Engineer: The target is an anti-sigma factor antagonist from Actinomycetes: MAENHPAVPGKADFDVAETWVKQVVVLSASGDLDMLIAPRLTDAIDSALAKHPNGLIIDLSRVEFLGSAGISVLMAAHGKMGESGRFTVVADGPATHRPLTLLGLHEIISVHRTLDDALSKLADA

The starting minibinder is: PARLSDAEIERRIDRAKRDNEELFRELRREGADEYVDEVEGFYDFLRRLGRGMSAEDVEAALDYVREYMIHALARAEAA

The two are predicted to dock like this:
């Protein structure tokens, strides 16, 4: 749910919602994740990590357009989580999962097609 | 299947840039320079991560970059 950010007719807004499942933080993005918006995702990640979660999930299920700057933010988040390996991306479909797979990033970053799978992965870690 | 060298990847990127020249021009005409920067970012990912990829995988990734430009142009024209 896009908390505290009502939809405005005729204006497509990028949004990032922060939710918690136990000690795992989930950042659910929607809209277009491009160069203009990528800093907002970075800020959300940094804000969430300052709360010292046990894991981070970036859920791209509602992202409709993924640019290279957005991918760079995901790579940076992977680096920030370090050796813990408690970072996972949720991506499914042609706008998100496809570019991550075509560029081979799924071999570097843990990617799951559903939030449930991502939560199960981090619970087992 | 043979894995591509850095030089072969760069030649394929250059070819893709030539083949997509009109799309780049249209994006700039629409004032969508941020999308042009995004495309260059995708090419940079291919330069870094494409070493050892097969020709088929590199071409599939370049096809995606063209699809990205087409979608970006449609978004820029609708704005």
């Amino acid at each position: 749910m896009a908390e505290n950010h009502p939809a405005v007719p005729g204006k497509a807004d990028f949004d990032v919602a922060e939710t918690w499942v136990k000690q795992v933080v989930v950042l659910s993005a929607s809209g277009d994740l491009d160069m203009l918006i990528a800093p907002r995702l970075t800020d959300a990640i940094d804000s969430a990590l300052a709360k010292h979660p046990n894991g981070l999930i970036i859920d791209l299920s509602r992202v409709e357009f993924l640019g290279s700057a957005g991918i760079s933010v995901l790579m940076a988040a992977h680096g920030k989580m370090g050796e813990s390996g408690r970072f996972t991306v949720v991506a499914d479909g042609p706008a998100t999962h496809r570019p991550l797979t075509l560029l081979g990033l799924h071999e570097i970053i843990s990617v799951h097609r559903t939030l449930d799978d991502a939560l199960s992965k981090l619970a087992d870690a | 299947p043979a894995r591509l060298s850095d030089a072969e990847i760069e030649r394929r990127i250059d070819r893709a840039k030539r083949d997509n020249e009109e799309l780049f021009r249209e994006l700039r005409r629409e004032g969508a320079d941020e999308y042009v920067d995004e495309v260059e970012g995708f090419y940079d990912f291919l330069r870094r991560l494409g070493r050892g990829m097969s020709a088929e995988d590199v071409e599939a990734a370049l096809d995606y970059v063209r699809e990205y430009m087409i979608h970006a142009l449609a978004r820029a024209e609708a704005a």

Analyst: Every structure and binding change here is a computed prediction, with nothing measured in the lab.

Engineer: What happens with valine in place of the binder's Ile9, valine in place of Tyr68 and lysine in place of Arg75?

Analyst: This step is predicted to impair binding severely. Tyr68 lies against the target's Phe65 and Gly67, whereas the small valine only grazes Phe65. Lys75 keeps the salt bridge to target Asp32 but leaves Phe65. Position 9 has no lasting target contact either way.

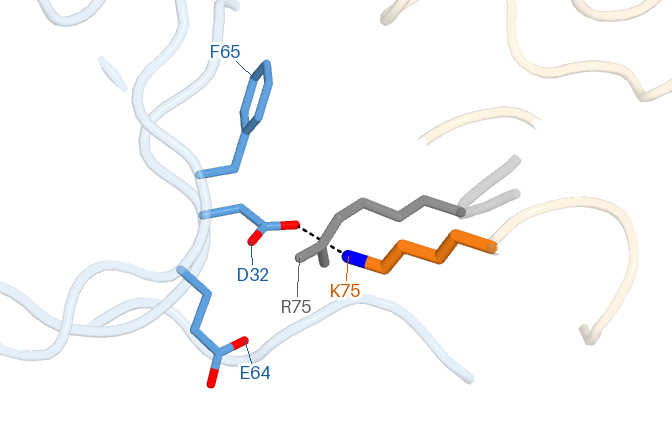
Lysine in place of Arg75 near target Asp32, Glu64 and Phe65, with the old side chain gray, the new one orange and target residues blue. In every panel, a dashed line is a polar contact in that particular model; only those that persist from model to model count as bonds in the text.

Engineer: And just valine in place of Tyr68 with lysine in place of Arg75?

Analyst: That is predicted to impair binding too, though less. Val68 reaches target Phe65 but not Gly67, and Lys75 again leaves Phe65. The milder loss suggests Ile9 matters indirectly, perhaps by supporting the fold. The starting design remains the template for further swaps.

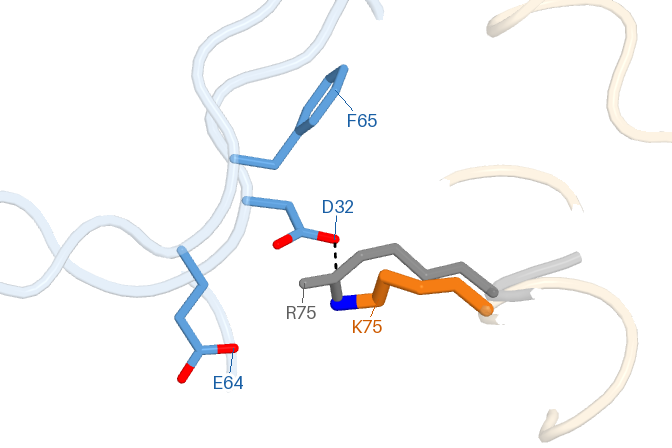
Lysine in place of Arg75, with target Asp32, Glu64 and Phe65.

Engineer: What about isoleucine in place of Glu34 and leucine in place of Met53?

Analyst: The pair is predicted to improve binding and enters the template. On the binder's second helix, Ile34 adds target Met35 to the Leu36 contact that glutamate makes. In a binder loop, Leu53 rests on target Leu103, where methionine only skims Leu102. Both put hydrocarbon against greasy surface, so either could be responsible.

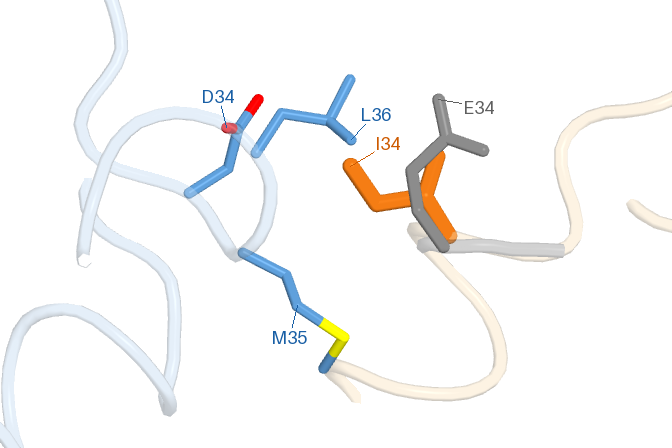
Isoleucine in place of Glu34, with target Asp34, Met35 and Leu36.

Engineer: Phenylalanine in place of Ala61, on the third helix?

Analyst: Predicted binding improves, and Phe61 is kept. Alanine reaches only target Leu102, while the ring spans Pro99, Leu102 and Leu103. Covering that hydrophobic patch apparently outweighs the losses: binder Phe42 and Leu46 leave Leu103, and binder Glu67 loses its salt bridge to target Arg98.

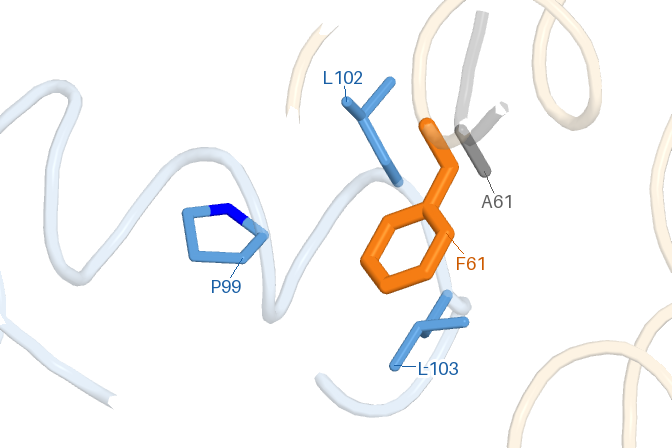
Phenylalanine in place of Ala61, with target Pro99, Leu102 and Leu103.

Engineer: How does methionine in place of Phe61 fare with valine in place of Tyr68?

Analyst: Together they are predicted to impair binding. Met61 holds the target's Leu102 and Leu103 but misses Pro99, and Val68 gives up target Gly67. Each removes a broad ring, so the cost may be shared.

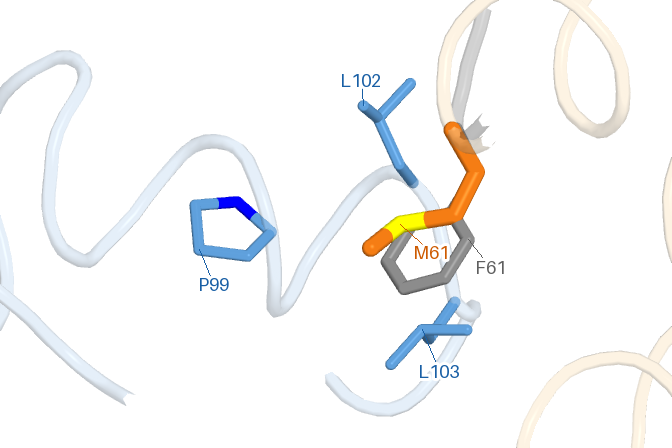
Methionine in place of Phe61, with target Pro99, Leu102 and Leu103.

Engineer: Take glycine in place of Glu38, glutamate in place of Gly41 and valine in place of Leu46.

Analyst: The combination is predicted to impair binding heavily. Glu38 hydrogen-bonds to the target's backbone at Met35, Ser68 and Ala69, and to the Ser68 side chain. Glycine keeps only its own backbone bond to Ser68. Glu41 adds a bond to that serine, and Val46 loses a faint touch on target Leu103. The dismantled Glu38 network is the likeliest cause.

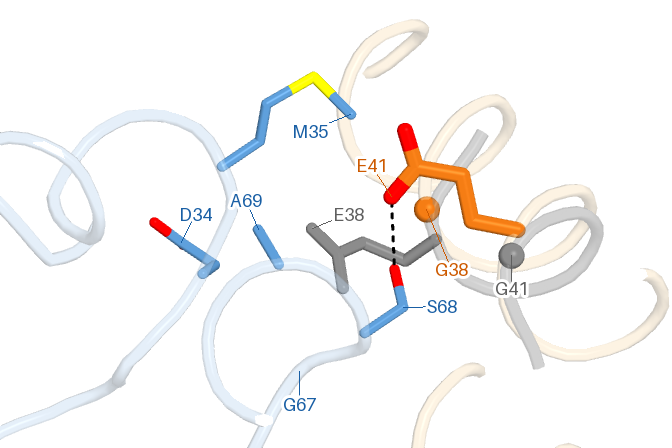
Glycine in place of Glu38 and glutamate in place of Gly41, with target Asp34, Met35, Gly67, Ser68 and Ala69.

Engineer: What of tryptophan in place of Tyr35, phenylalanine in place of Arg48 and tyrosine in place of Leu49?

Analyst: These are predicted to impair binding. Trp35 trades a light brush with target Asp34 for contact with Leu36, and Tyr49 reaches target Ile108 as well as Leu105. Phe48 and binder Phe45 both lose touch with target Met75. With gains and losses mixed, the contacts don't clearly explain the result.

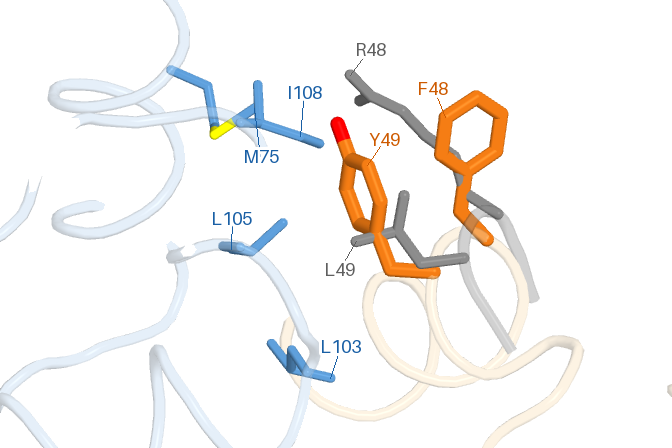
Tyrosine in place of Leu49 and phenylalanine in place of Arg48, with target Met75, Leu103, Leu105 and Ile108.

Engineer: Suppose we have isoleucine in place of Asp37, asparagine in place of Phe45 and alanine in place of Tyr68.

Analyst: Impaired binding is the prediction. Phe45 covers the target's Ser68, Ile71, Ser72, Met75 and Leu103, but the small, polar asparagine retains just Ser68. Ala68 hardly reaches target Phe65, while Ile37 meets target Met35 as aspartate does. Binder Glu38 also loses some hydrogen bonds. Removing the rings probably does the damage.

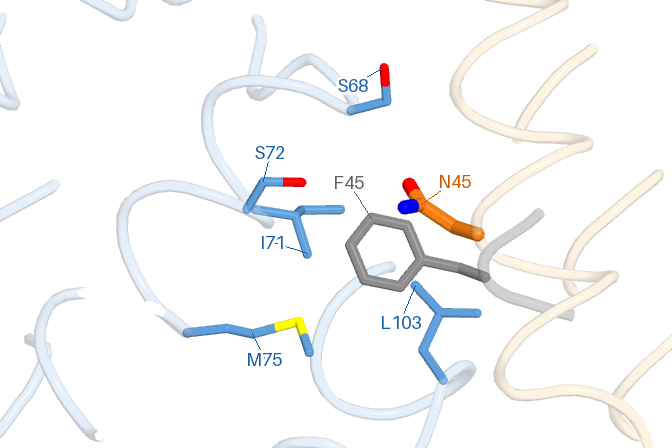
Asparagine in place of Phe45, with target Ser68, Ile71, Ser72, Met75 and Leu103.

Engineer: And leucine in place of Phe45, alone?

Analyst: Predicted binding is essentially unchanged, and the template keeps Phe45. Leucine lets go of target Ser72 and Met75 but still meets Ser68, Ile71 and Leu103. Hydrophobic bulk seems to matter more here than aromaticity.

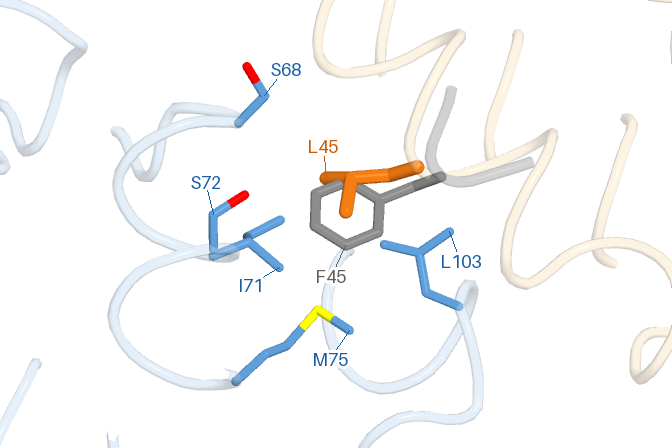
Leucine in place of Phe45, with target Ser68, Ile71, Ser72, Met75 and Leu103.

Engineer: Methionine in place of Phe61, with lysine in place of Arg75?

Analyst: This step is predicted to impair binding. Met61 now touches target Pro99, Leu102 and Leu103, as the ring does, though a flexible chain may cover them less snugly. Lys75 stays paired with target Asp32 but loses Phe65. Either swap could be at fault.

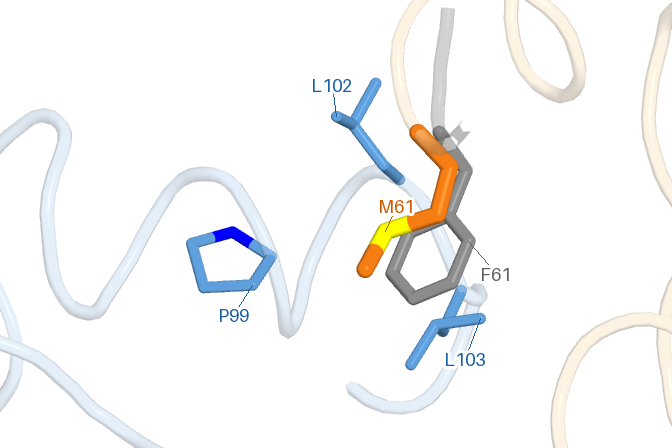
Methionine in place of Phe61, with target Pro99, Leu102 and Leu103.

Engineer: How about asparagine in place of Leu53 and leucine in place of Phe61?

Analyst: The pair is predicted to impair binding. Asn53 exchanges a nonpolar contact with target Leu103 for a hydrogen bond to the Leu102 backbone, and Leu61 falls short of target Pro99. The new bond probably cannot repay the lost hydrophobic cover.

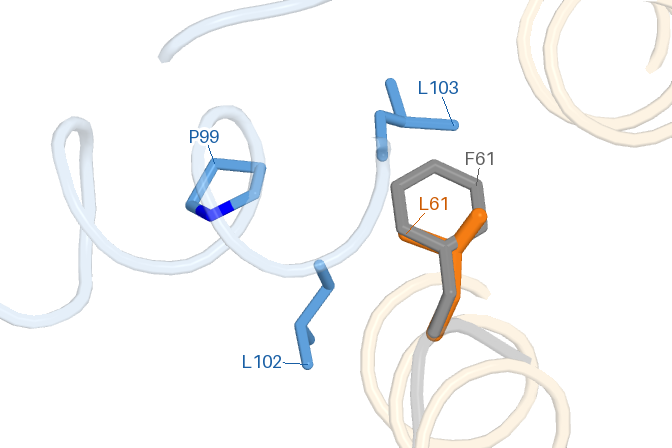
Leucine in place of Phe61, with target Pro99, Leu102 and Leu103.

Engineer: What comes of arginine in place of Ala2, alanine in place of Phe24 and lysine in place of Arg75?

Analyst: They are predicted to improve binding, and all three join the template. Positions 2 and 24 make no lasting target contact before or after. Lys75 leaves target Phe65 but now forms salt bridges with both Asp32 and Asp34. Binder Tyr35 gains a hydrogen bond to that Asp34, and Tyr68 reaches target Leu66. Since Lys75 also appears in losing steps, the distant swaps may help by subtly repositioning the helices.

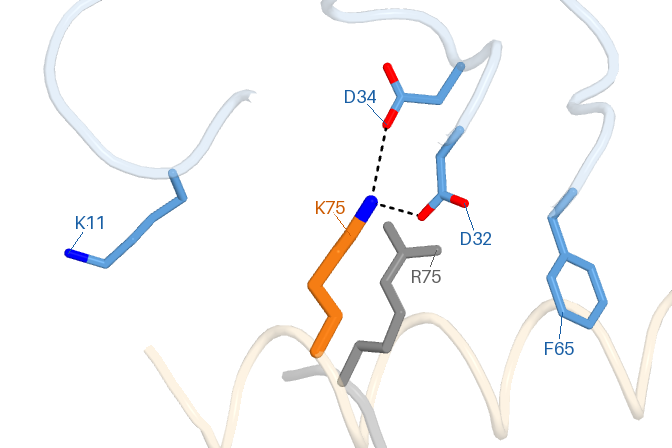
Lysine in place of Arg75, with target Lys11, Asp32, Asp34 and Phe65.

Engineer: Consider tyrosine in place of Phe42, leucine in place of Phe45 and asparagine in place of Asp57.

Analyst: That set is predicted to impair binding. Tyr42 hydrogen-bonds to the backbone of target Leu66 but leaves Ile71, Leu45 loses target Ser72 and Leu103, and Asn57 stays against target Leu102. Binder Tyr35 also parts from target Asp34. Leu45 alone is tolerated in an earlier template, so the other swaps or the combination may be responsible.

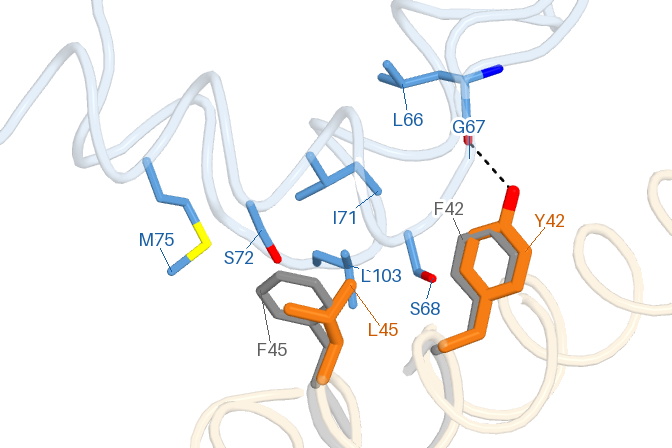
Leucine in place of Phe45 and tyrosine in place of Phe42, with target Leu66, Gly67, Ser68, Ile71, Ser72, Met75 and Leu103.

Engineer: Arginine in place of Phe45?

Analyst: This single swap is predicted to impair binding sharply. Arginine still touches target Ile71 and Leu103 and hydrogen-bonds to Ser72, but loses Ser68. Placing a charge in largely nonpolar surroundings likely costs far more than that bond returns.

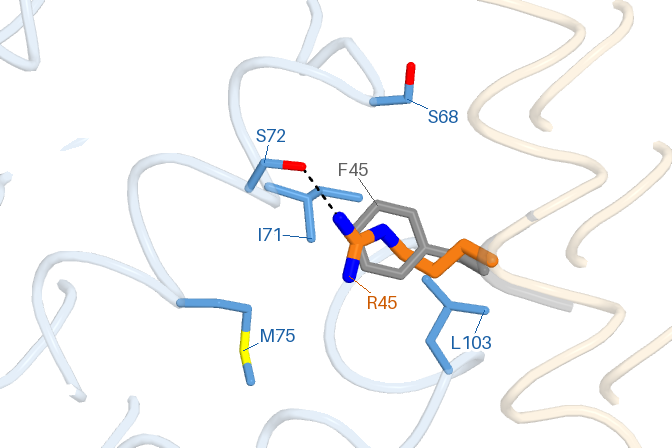
Arginine in place of Phe45, with target Ser68, Ile71, Ser72, Met75 and Leu103.

Engineer: What about asparagine in place of Asp57, glutamate in place of Ala60 and valine in place of Tyr68?

Analyst: These are predicted to impair binding. Asn57 eases away from target Leu102, while Glu60 keeps alanine's contact with that leucine but brings a charge beside it. Val68 holds target Phe65 and loses Leu66 and Gly67. Every step that shrinks Tyr68 fares worse, though none changes it alone.

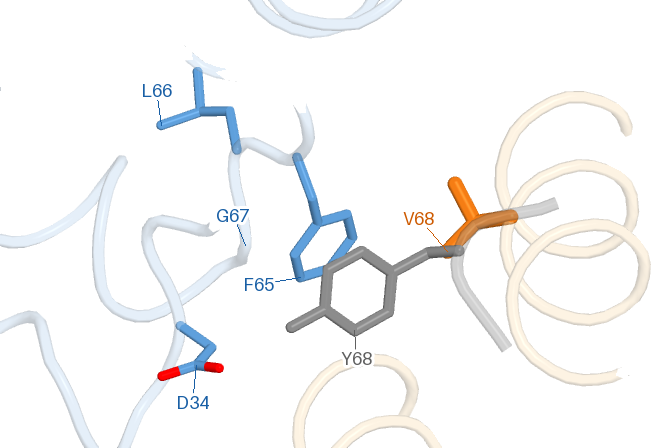
Valine in place of Tyr68, with target Asp34, Phe65, Leu66 and Gly67.

Engineer: And glycine in place of Glu38, isoleucine in place of Phe42 and isoleucine in place of Leu49?

Analyst: The step is predicted to impair binding drastically. The binder cannot be placed reliably, so its new contacts are unknown. The swaps remove Glu38's hydrogen bonding, the Phe42 ring beside target Gly67, Ser68 and Ile71, and the leucine against target Leu103 and Leu105. Both steps containing Gly38 do very badly, which points to the glutamate without proving it.

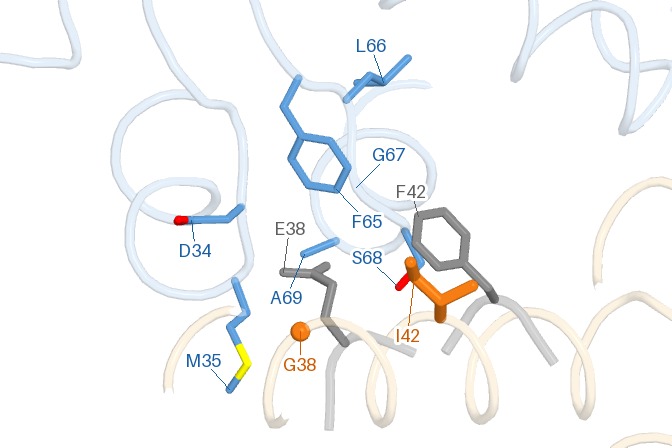
Glycine in place of Glu38 and isoleucine in place of Phe42, with target Asp34, Met35, Phe65, Leu66, Gly67, Ser68 and Ala69.

Engineer: Which design is best overall?

Analyst: The template carrying Arg2, Ala24, Ile34, Leu53, Phe61 and Lys75 has a confidently modelled interface and is predicted to bind far better than the start: PRRLSDAEIERRIDRAKRDNEELARELRREGADIYVDEVEGFYDFLRRLGRGLSAEDVEAFLDYVREYMIHALAKAEAA

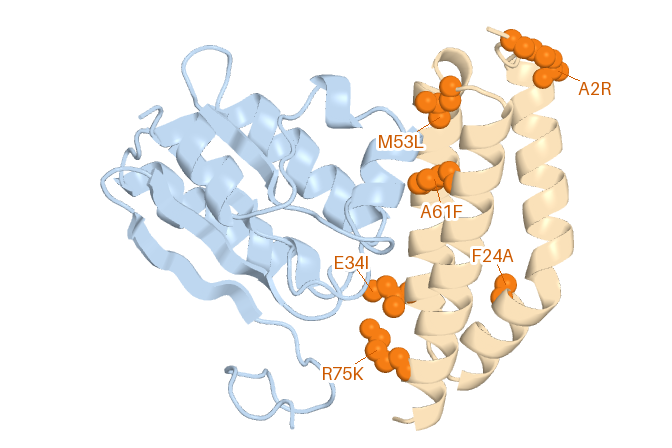
The final complex, with the target pale blue, the binder pale orange and side chains that differ from the start as orange spheres.

Engineer: So what does this target want from a binder?

Analyst: The predictions favor a polar anchor amid hydrophobic contacts. Binder Glu38 supplies the anchor, bonding to the target's backbone at Met35, Ser68 and Ala69 despite the like charge of target Asp34 nearby. Binder Phe42 and a large nonpolar residue at 45, phenylalanine or leucine, cover the surface around target Ile71. Binder Phe61, Leu53 and Leu49 suit the patch formed by target Pro99, Leu102, Leu103 and Leu105.

Elsewhere, binder Ile34 fits against target Met35 and Leu36, Tyr68 lies along the target loop from Phe65 to Gly67, and a positive residue at 75 pairs with target Asp32, and ideally Asp34.

The predictions argue most directly against arginine at binder position 45. From combined swaps, they also disfavor glycine at 38, smaller side chains at 61 or 68, and trading hydrophobic cover for an isolated hydrogen bond.